# Edits to a nanobody against ribonuclease VapC

The target is ribonuclease VapC from the TACK group: MRNWKREVAVLYLDANVFVFAAVNTEDLGDKARSIIRRIQLGEETAVTSALTWDEVFWAVKKHNMELAFEVCEAMMNLPNLEIISADKELALSALRLMRDCHLAPRDALHAATAIACDVDFVVTSDEHFSRVKELKVKGLE

The starting nanobody, numbered sequentially rather than by an antibody scheme: QVQLQESGGGLVQAGGSLRLSCAASGSIRLMLSLTWYRQAPGKQREWVATMYRFRPTEYASSVEGRFTLSRDNAKNTVYLQMNSLKPEDTAVYYCNLIYLFNEYWGQGTQVTVSS

Co-folded model of the target and the binder:
């Protein structure tokens, strides 16, 4: 029994999870922060793309430039979050998903990365990820 | 890892004033929000007021016009000025800080308003 290991869920975090956690003062922000807290505590683990920091920076700088730097640095130092390089193989997979699922390029890269990491859920407010049959989507709501 | 310390509570006569402080162990300049809650014995925690980074400060209807939030970034402190105090304001007052991705709570400070 002591060697029995309960499998911890692996989540793919969309950029909006970080953005809502950092700037949203309503229910979506509370839910995003709750997800991040569970990851910090090791109750779940998370994956995202190396490209995610760019999306987070762009979104947060609309509110405040200094905050965008701080948020992105905090994201990079978040415990139990693995950041996955965007390589040629993932880019080619993303092109196939664009054709097959009608995703925008950035969404297709996230989806390709999530598939490659065999995640349990993609956490997103974007319904477009539901077009990818290999993925299970978990909303913030 | 931010720590919060409330202070400024005490015993005061109805109609009087108190100023509560919520002092953070680190910079609050980039905070998303700082909220005061209160809890009387045997009752549910009640929202009092929230200072936001990106929105105007909001107050519960029961305290609006009597309570005012202010901040001093150099001291990493948010103040709750409480005027025209009523016995119904008697409670332990807690501060809650949202900063980057995390939520932090203080230990509370007692406010007692006698009639």
């Amino acid at each position: 029994m002591r060697n029995w290991k309960r499998e911890v869920a692996v989540l793919y975090l969309d950029a909006n999870v970080f953005v809502f956690a950092a700037v949203n003062t309503e229910d979506l922000g509370d839910k995003a922060r709750s997800i991040i807290r569970r990851i910090q505590l090791g109750e779940e683990t998370a994956v995202t793309s190396a490209l995610t920091w760019d999306e987070v920076f762009w979104a947060v700088k609309k509110h405040n430039m200094e905050l965008a730097f701080e948020v992105c640095e905090a994201m990079m130092n978040l415990p139990n979050l693995e950041i996955i390089s965007a390589d040629k193989e993932l880019a080619l997979s993303a092109l196939r998903l664009m054709r097959d699922c009608h995703l925008a390029p950035r969404d297709a890269l996230h989806a390709a990365t999530a598939i490659a990491c065999d995640v349990d859920f993609v956490v997103t407010s974007d319904e477009h990820f539901s077009r990818v049959k290999e993925l299970k989507v978990k909303g913030l709501e | 890892q931010v720590q919060l310390q409330e202070s400024g509570g005490g015993l005061v006569q109805a109609g009087g004033s108190l100023r509560l402080s919520c002092a953070a162990s680190g910079s609050i300049r980039l905070m998303l929000s700082l909220t005061w809650y209160r809890q009387a014995p045997g009752k549910q925690r009640e929202w009092v007021a929230t200072m936001y980074r990106f929105r105007p400060t909001e107050y519960a209807s029961s305290v609006e016009g009597r309570f005012t939030l202010s901040r001093d970034n150099a001291k990493n402190t948010v103040y709750l000025q409480m005027n025209s105090l009523k016995p119904e304001d008697t409670a332990v007052y807690y501060c809650n800080l949202i900063y980057l991705f995390n939520e932090y709570w203080g230990q509370g400070t007692q406010v007692t308003v006698s009639s």

All structures and binding outcomes here are predicted by a model, not measured.

## The binder loops at target T25, E66 and E70

Trial 1 makes the edits R53G and L100Y in the starting design, which serves as the template until a variant outranks it. Binder R53 in CDR2 grazes target N64, and L100 in CDR3 rests against target E70 and V71. The variant ranks lower. G53 has no lasting contact, while Y100 keeps the leucine's partners, adds target L67 and hydrogen-bonds to E70. These added contacts do not explain the decline, which may reflect tyrosine's bulk or glycine's flexibility.

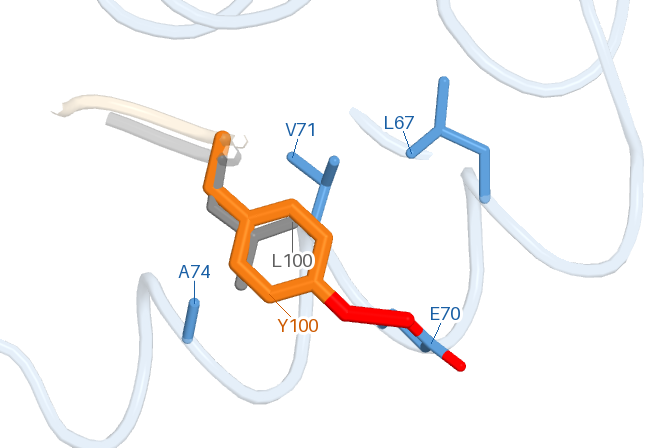
L100Y beside target L67, E70, V71 and A74, with the old side chain gray, the new one orange and target residues blue. Throughout, dashed lines are the polar contacts of just the one model drawn; the description keeps to bonds found in a majority of the models.

Trial 2 combines M31F and R55K. Binder M31 in CDR1 has no stable target partner, whereas R55 in CDR2 forms a hydrogen bond to target T25 and a salt bridge with E26. The ranking is essentially unchanged, and the template stays. F31 also finds no partner, and K55 only brushes T25 and E26, suggesting that the arginine's polar bonds are dispensable.

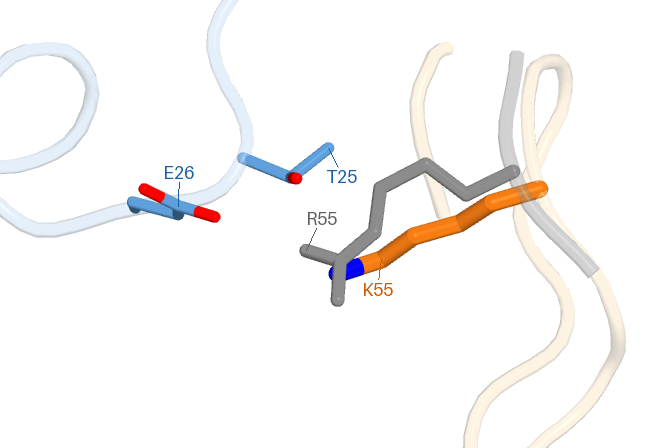
R55K next to target T25 and E26.

Trial 3 introduces L32K and N102D. Binder L32 in CDR1 lies against target V23 and T25, and N102 in CDR3 hydrogen-bonds to target Q40. By the score, this variant is far inferior. The model cannot place it reliably, so its contacts are unknown. Burying a lysine charge at a nonpolar contact could be costly, as could losing asparagine's hydrogen-bond donor, but the edits are not separated.

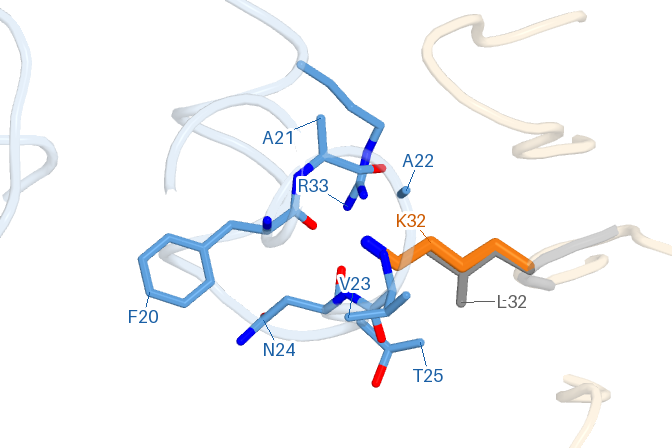
L32K, overlaid on the template's pose, with target F20 through T25 and R33.

Trial 4 pairs L30P with Y52T. Binder L30 in CDR1 contacts target E66 and E70, and Y52 in CDR2 leans on target T25. The pair ranks far lower, and no dependable binding position emerges. Proline may distort CDR1 by restricting its backbone, and threonine may be too short to replace the aromatic ring.

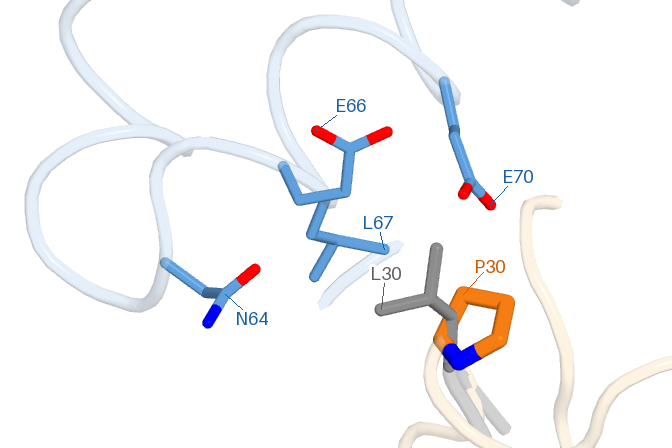
L30P with target N64, E66, L67 and E70.

Trial 5 tests R29N alone, at a CDR1 arginine that forms a salt bridge with target E66. The variant ranks about level with the template and is not adopted. N29 makes no persistent contact, so the salt bridge appears to add little predicted affinity, as is common for charge pairs that compete with water.

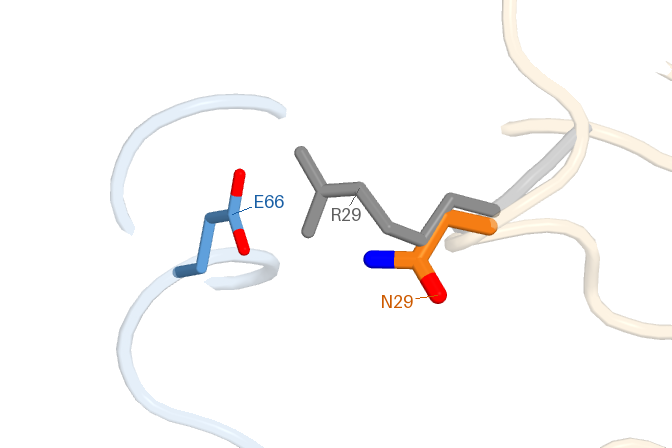
R29N near target E66.

Trial 6 makes R53S and R55H in CDR2, where binder R53 skims target N64 and R55 bonds to target T25 and E26. The variant ranks higher and becomes the template. Neither new side chain holds a steady contact. Elsewhere, binder Y99 gains a hydrogen bond to target E70, and binder F54 loses contact with target H63. Removing the long, charged arginines may let the loops settle more favorably, though neither edit can be credited alone.

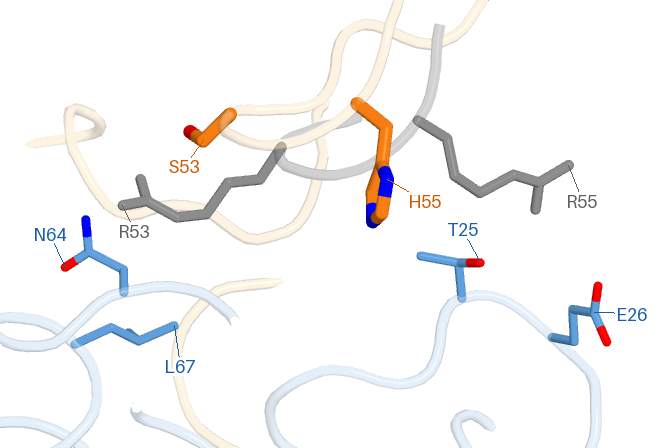
R53S and R55H with target T25, E26, N64 and L67.

## CDR3 and its neighbors along the target helices

Trial 7 combines R29P and Y99W. Binder R29 pairs with target E66, and Y99 in CDR3 hydrogen-bonds to target E70. The result is far inferior by the score, and the binder's placement becomes uncertain. Since asparagine is tolerated at position 29, losing the salt bridge is an unlikely sole cause. Proline's backbone constraint, or the exchange of tyrosine's hydroxyl for a larger ring system, is more plausible.

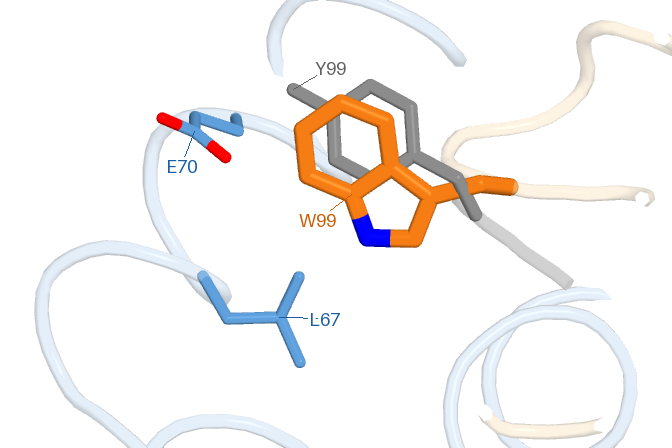
Y99W beside target L67 and E70.

Trial 8 introduces R29K and F101W. Binder R29 bridges to target E66, while F101 in CDR3 occupies a hydrophobic patch formed by target F18, A21, A22, I36, V71, A74 and M75. The ranking hardly moves, so the template is retained. K29 preserves the salt bridge. W101 loses A22 and V71 but gains contact with target R33 and a backbone hydrogen bond to target R37, and binder L100 leaves target E70. These gains and losses may cancel.

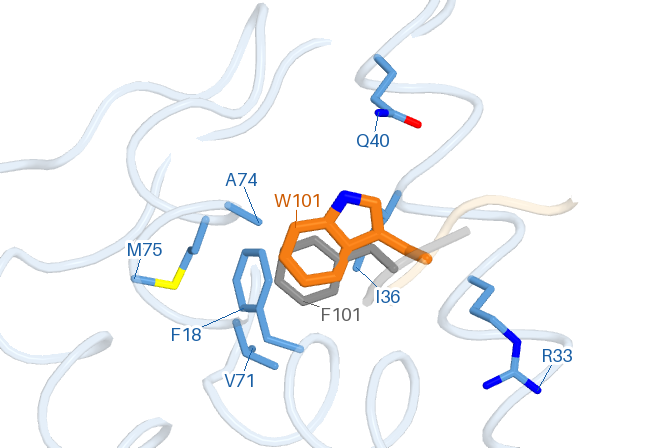
F101W among target F18, R33, I36, Q40, V71, A74 and M75.

Trial 9 makes H55K and L100V. Binder H55 has no regular partner, and L100 contacts target E70 and V71. This variant is superior by the score, and both edits are carried forward. K55 lies against target T25 and hydrogen-bonds to it, while V100 keeps only V71. The gain could come from the renewed CDR2 contact, from a better fit of compact valine against the helix, or from both.

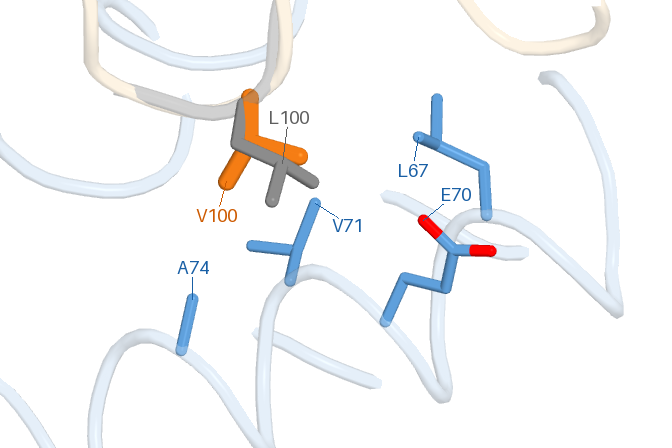
L100V facing target L67, E70, V71 and A74.

Trial 10 tests L32V, at the binder leucine that rests on target V23 and T25. It ranks lower than the template. V32 makes only glancing contacts from target A21 to T25. Both side chains are hydrophobic, so the likely difference is leucine's longer reach toward the end of this helix.

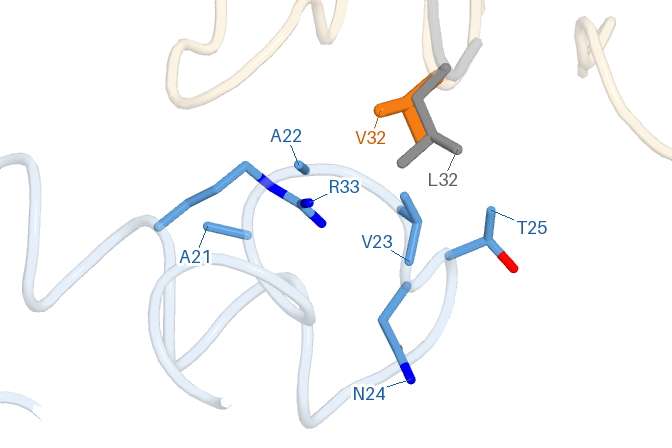
L32V with target A21 through T25 and R33.

Trial 11 applies F101W alone, with binder F101 seated against target F18, A21, I36, V71, A74 and M75. The edit ranks higher and enters the template. W101 retains all these partners and adds target R33, although binder L30 loses its packing with target E70, as does K55 with T25. The larger indole probably fills the patch more completely. Unlike in trial 8, it keeps V71, perhaps because the adjacent V100 leaves more room, but that trial also differs at positions 29 and 55.

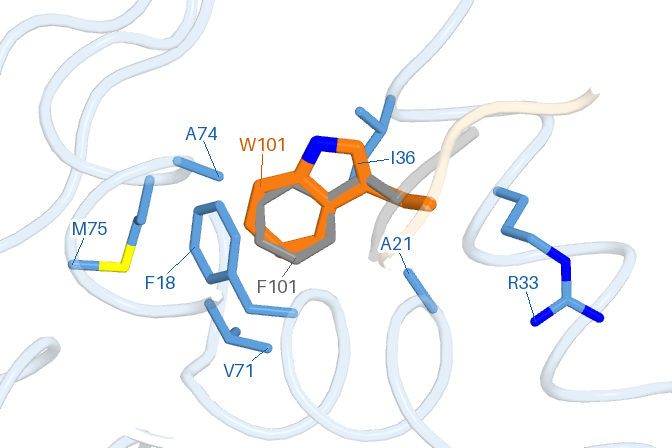
F101W among target F18, A21, R33, I36, V71, A74 and M75.

## The rim at target T25, Q40 and L67

Trial 12 pairs Y52V with F54Y in CDR2. Binder Y52 contacts target T25, and F54 lies against target N64 and L67. By the score, the pair is inferior. V52 still reaches T25, but Y54 loses the phenylalanine's partners and only grazes target H63. Binder L30 regains target E70, and K55 forms a salt bridge with target E26. The added hydroxyl may suit the surface around L67 poorly, though the smaller residue at 52 could also contribute.

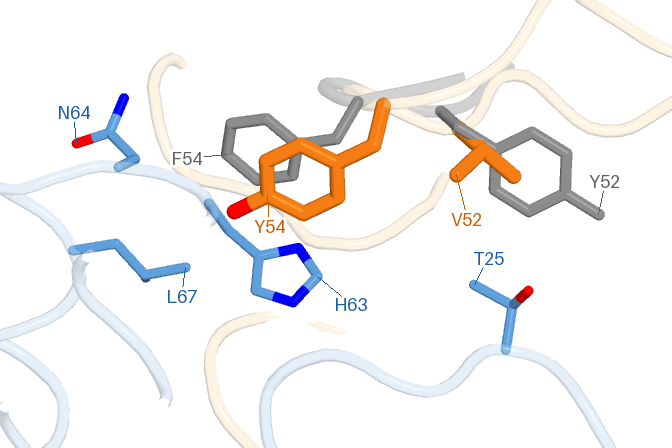
Y52V and F54Y with target T25, H63, N64 and L67.

Trial 13 makes N102A, at the binder residue that hydrogen-bonds to target Q40. The variant ranks lower. A102 has no stable contact, and its methyl group cannot replace the amide. This isolated edit suggests that the bond to Q40 supports predicted binding.

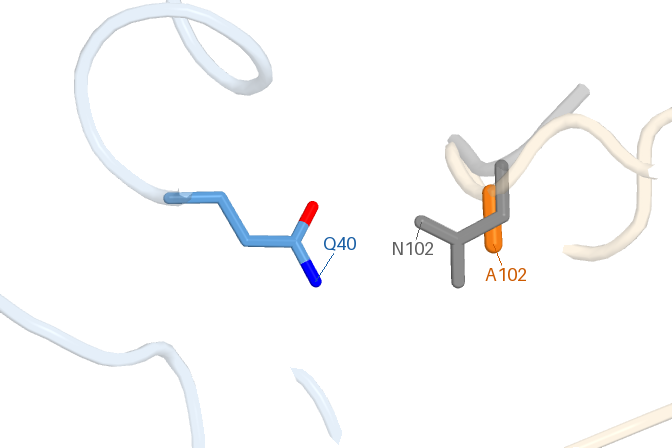
N102A near target Q40.

Trial 14 combines L30P and I98Q. Binder L30 sits against target E66 and L67, and I98 in CDR3 against target R33. The template outranks this variant by a wide margin. P30 keeps the leucine's partners, Q98 scarcely reaches R33, and binder F54 picks up target V23 and H63. Polar glutamine may pack poorly along the arginine's carbon chain, and proline may strain CDR1 despite its retained contacts.

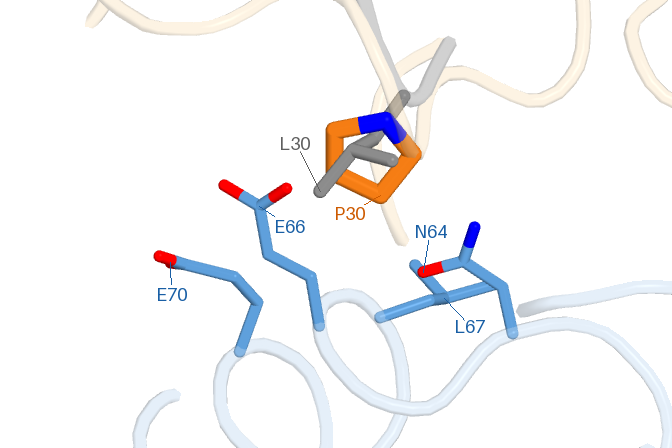
L30P alongside target N64, E66, L67 and E70.

Trial 15 tests L30M, again replacing the binder leucine at target E66 and L67. The edit is inferior by the score. M30 keeps L67 but trades E66 for target N64, while binder K55 regains packing with target T25. Flexible methionine may fit this helix surface less snugly than branched leucine.

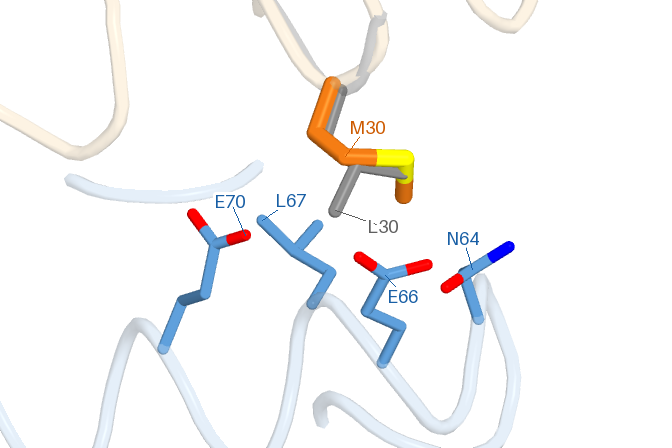
L30M with target N64, E66, L67 and E70.

Trial 16 introduces R29I and V100Y. Binder R29 forms its salt bridge with target E66, and V100 contacts target V71. The variant ranks far lower. I29 has no steady partner, Y100 contacts target A22, V71 and A74, and binder K55 gains packing with target T25 and a salt bridge to E26. As in trial 1, tyrosine at 100 accompanies a decline despite wider contacts, possibly by crowding residue 101. Isoleucine at 29 may add its own cost.

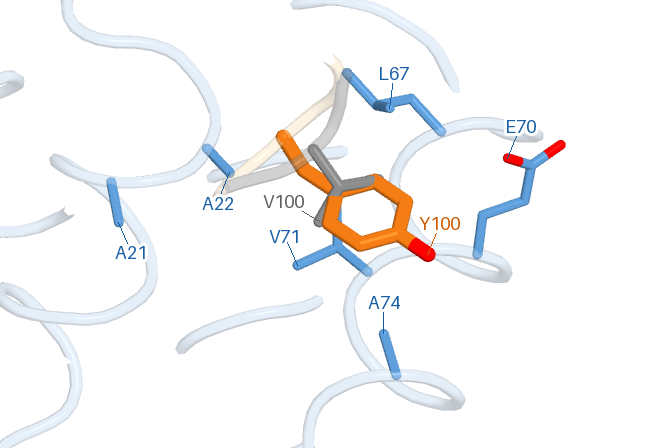
V100Y among target A21, A22, L67, E70, V71 and A74.

Trial 17 applies L32V to the current template, in which binder L32 contacts target A22, V23 and T25. The result is far inferior by the score. V32 merely skims target A22 through T25 and R33. The agreement with trial 10 supports the inference that valine is too short here, with either aromatic residue at position 101.

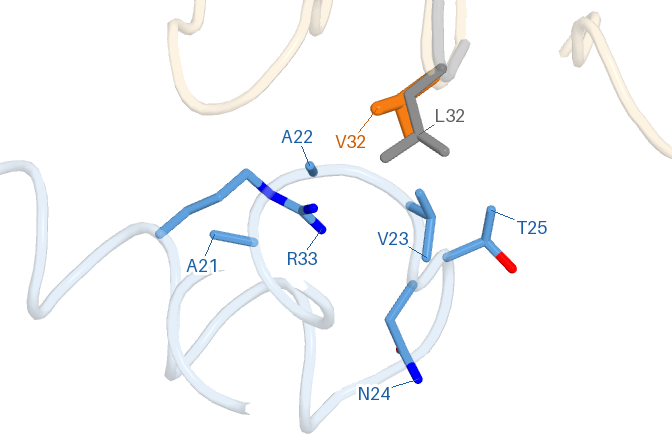
L32V beside target A21 through T25 and R33.

Trial 18 combines L30M and F54H. Binder L30 touches target E66 and L67, and F54 touches target N64 and L67. The combination ranks lower. M30 contacts N64, E66 and L67, but H54 leaves its site for faint contacts with target V23 and T25, while binder K55 gains a salt bridge to target E26. Histidine may be too polar for the surface at L67, although L30M alone already lowers the ranking.

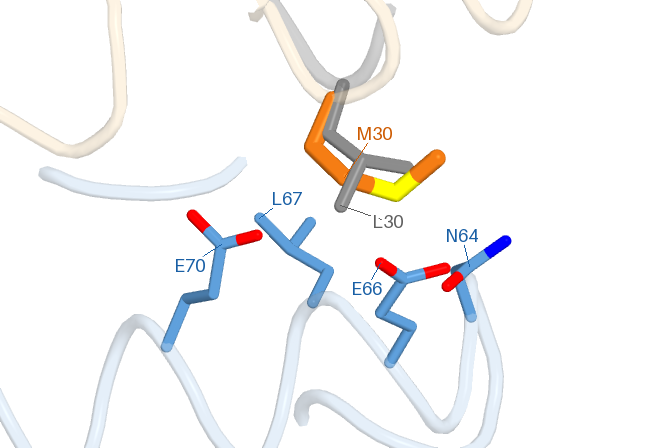
L30M facing target N64, E66, L67 and E70.

## The whole interface

The best design is the template from trial 11, which carries R53S, R55K, L100V and F101W relative to the start. It ranks far higher than the starting design, and its interface is predicted with confidence.

Final sequence: QVQLQESGGGLVQAGGSLRLSCAASGSIRLMLSLTWYRQAPGKQREWVATMYSFKPTEYASSVEGRFTLSRDNAKNTVYLQMNSLKPEDTAVYYCNLIYVWNEYWGQGTQVTVSS

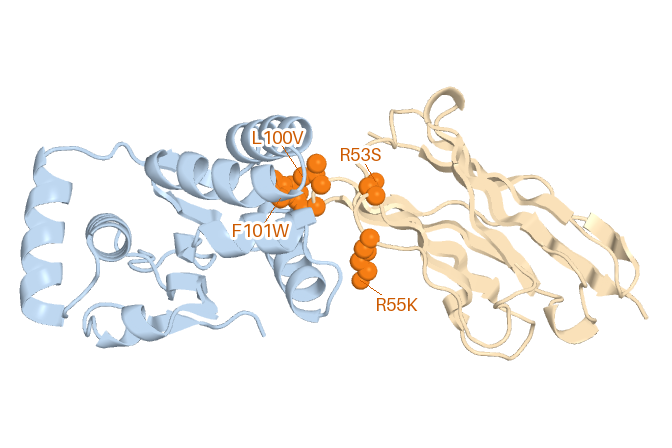
The final complex, with the target pale blue, the binder pale orange and side chains that differ from the start as orange spheres.

The predictions favor a large aromatic anchor at binder position 101, with tryptophan covering the hydrophobic patch around target F18, I36, V71 and M75. Beside it, they favor compact valine at 100 and asparagine at 102 for the hydrogen bond to target Q40. In CDR1, leucine is preferred to methionine at 30, against target E66 and L67, and to valine at 32, against target A22, V23 and T25.

The best model also keeps binder I98 on target R33, Y99 bonded to target E70, Y52 on target T25 and F54 on target N64 and L67, though the evidence for these comes only from paired edits. The same caution applies to serine at 53 and to lysine at 55, which hydrogen-bonds to target T25. Salt bridges to target E26 and E66 appear to matter little.

The predictions disfavor variants with proline at binder position 29 or 30, tyrosine at 100, more polar residues at 54 or 98, or charges at 32 and 102 together, all seen only in combined edits. Overall, they favor well-fitted hydrophobic side chains and specific hydrogen bonds over simply adding contacts.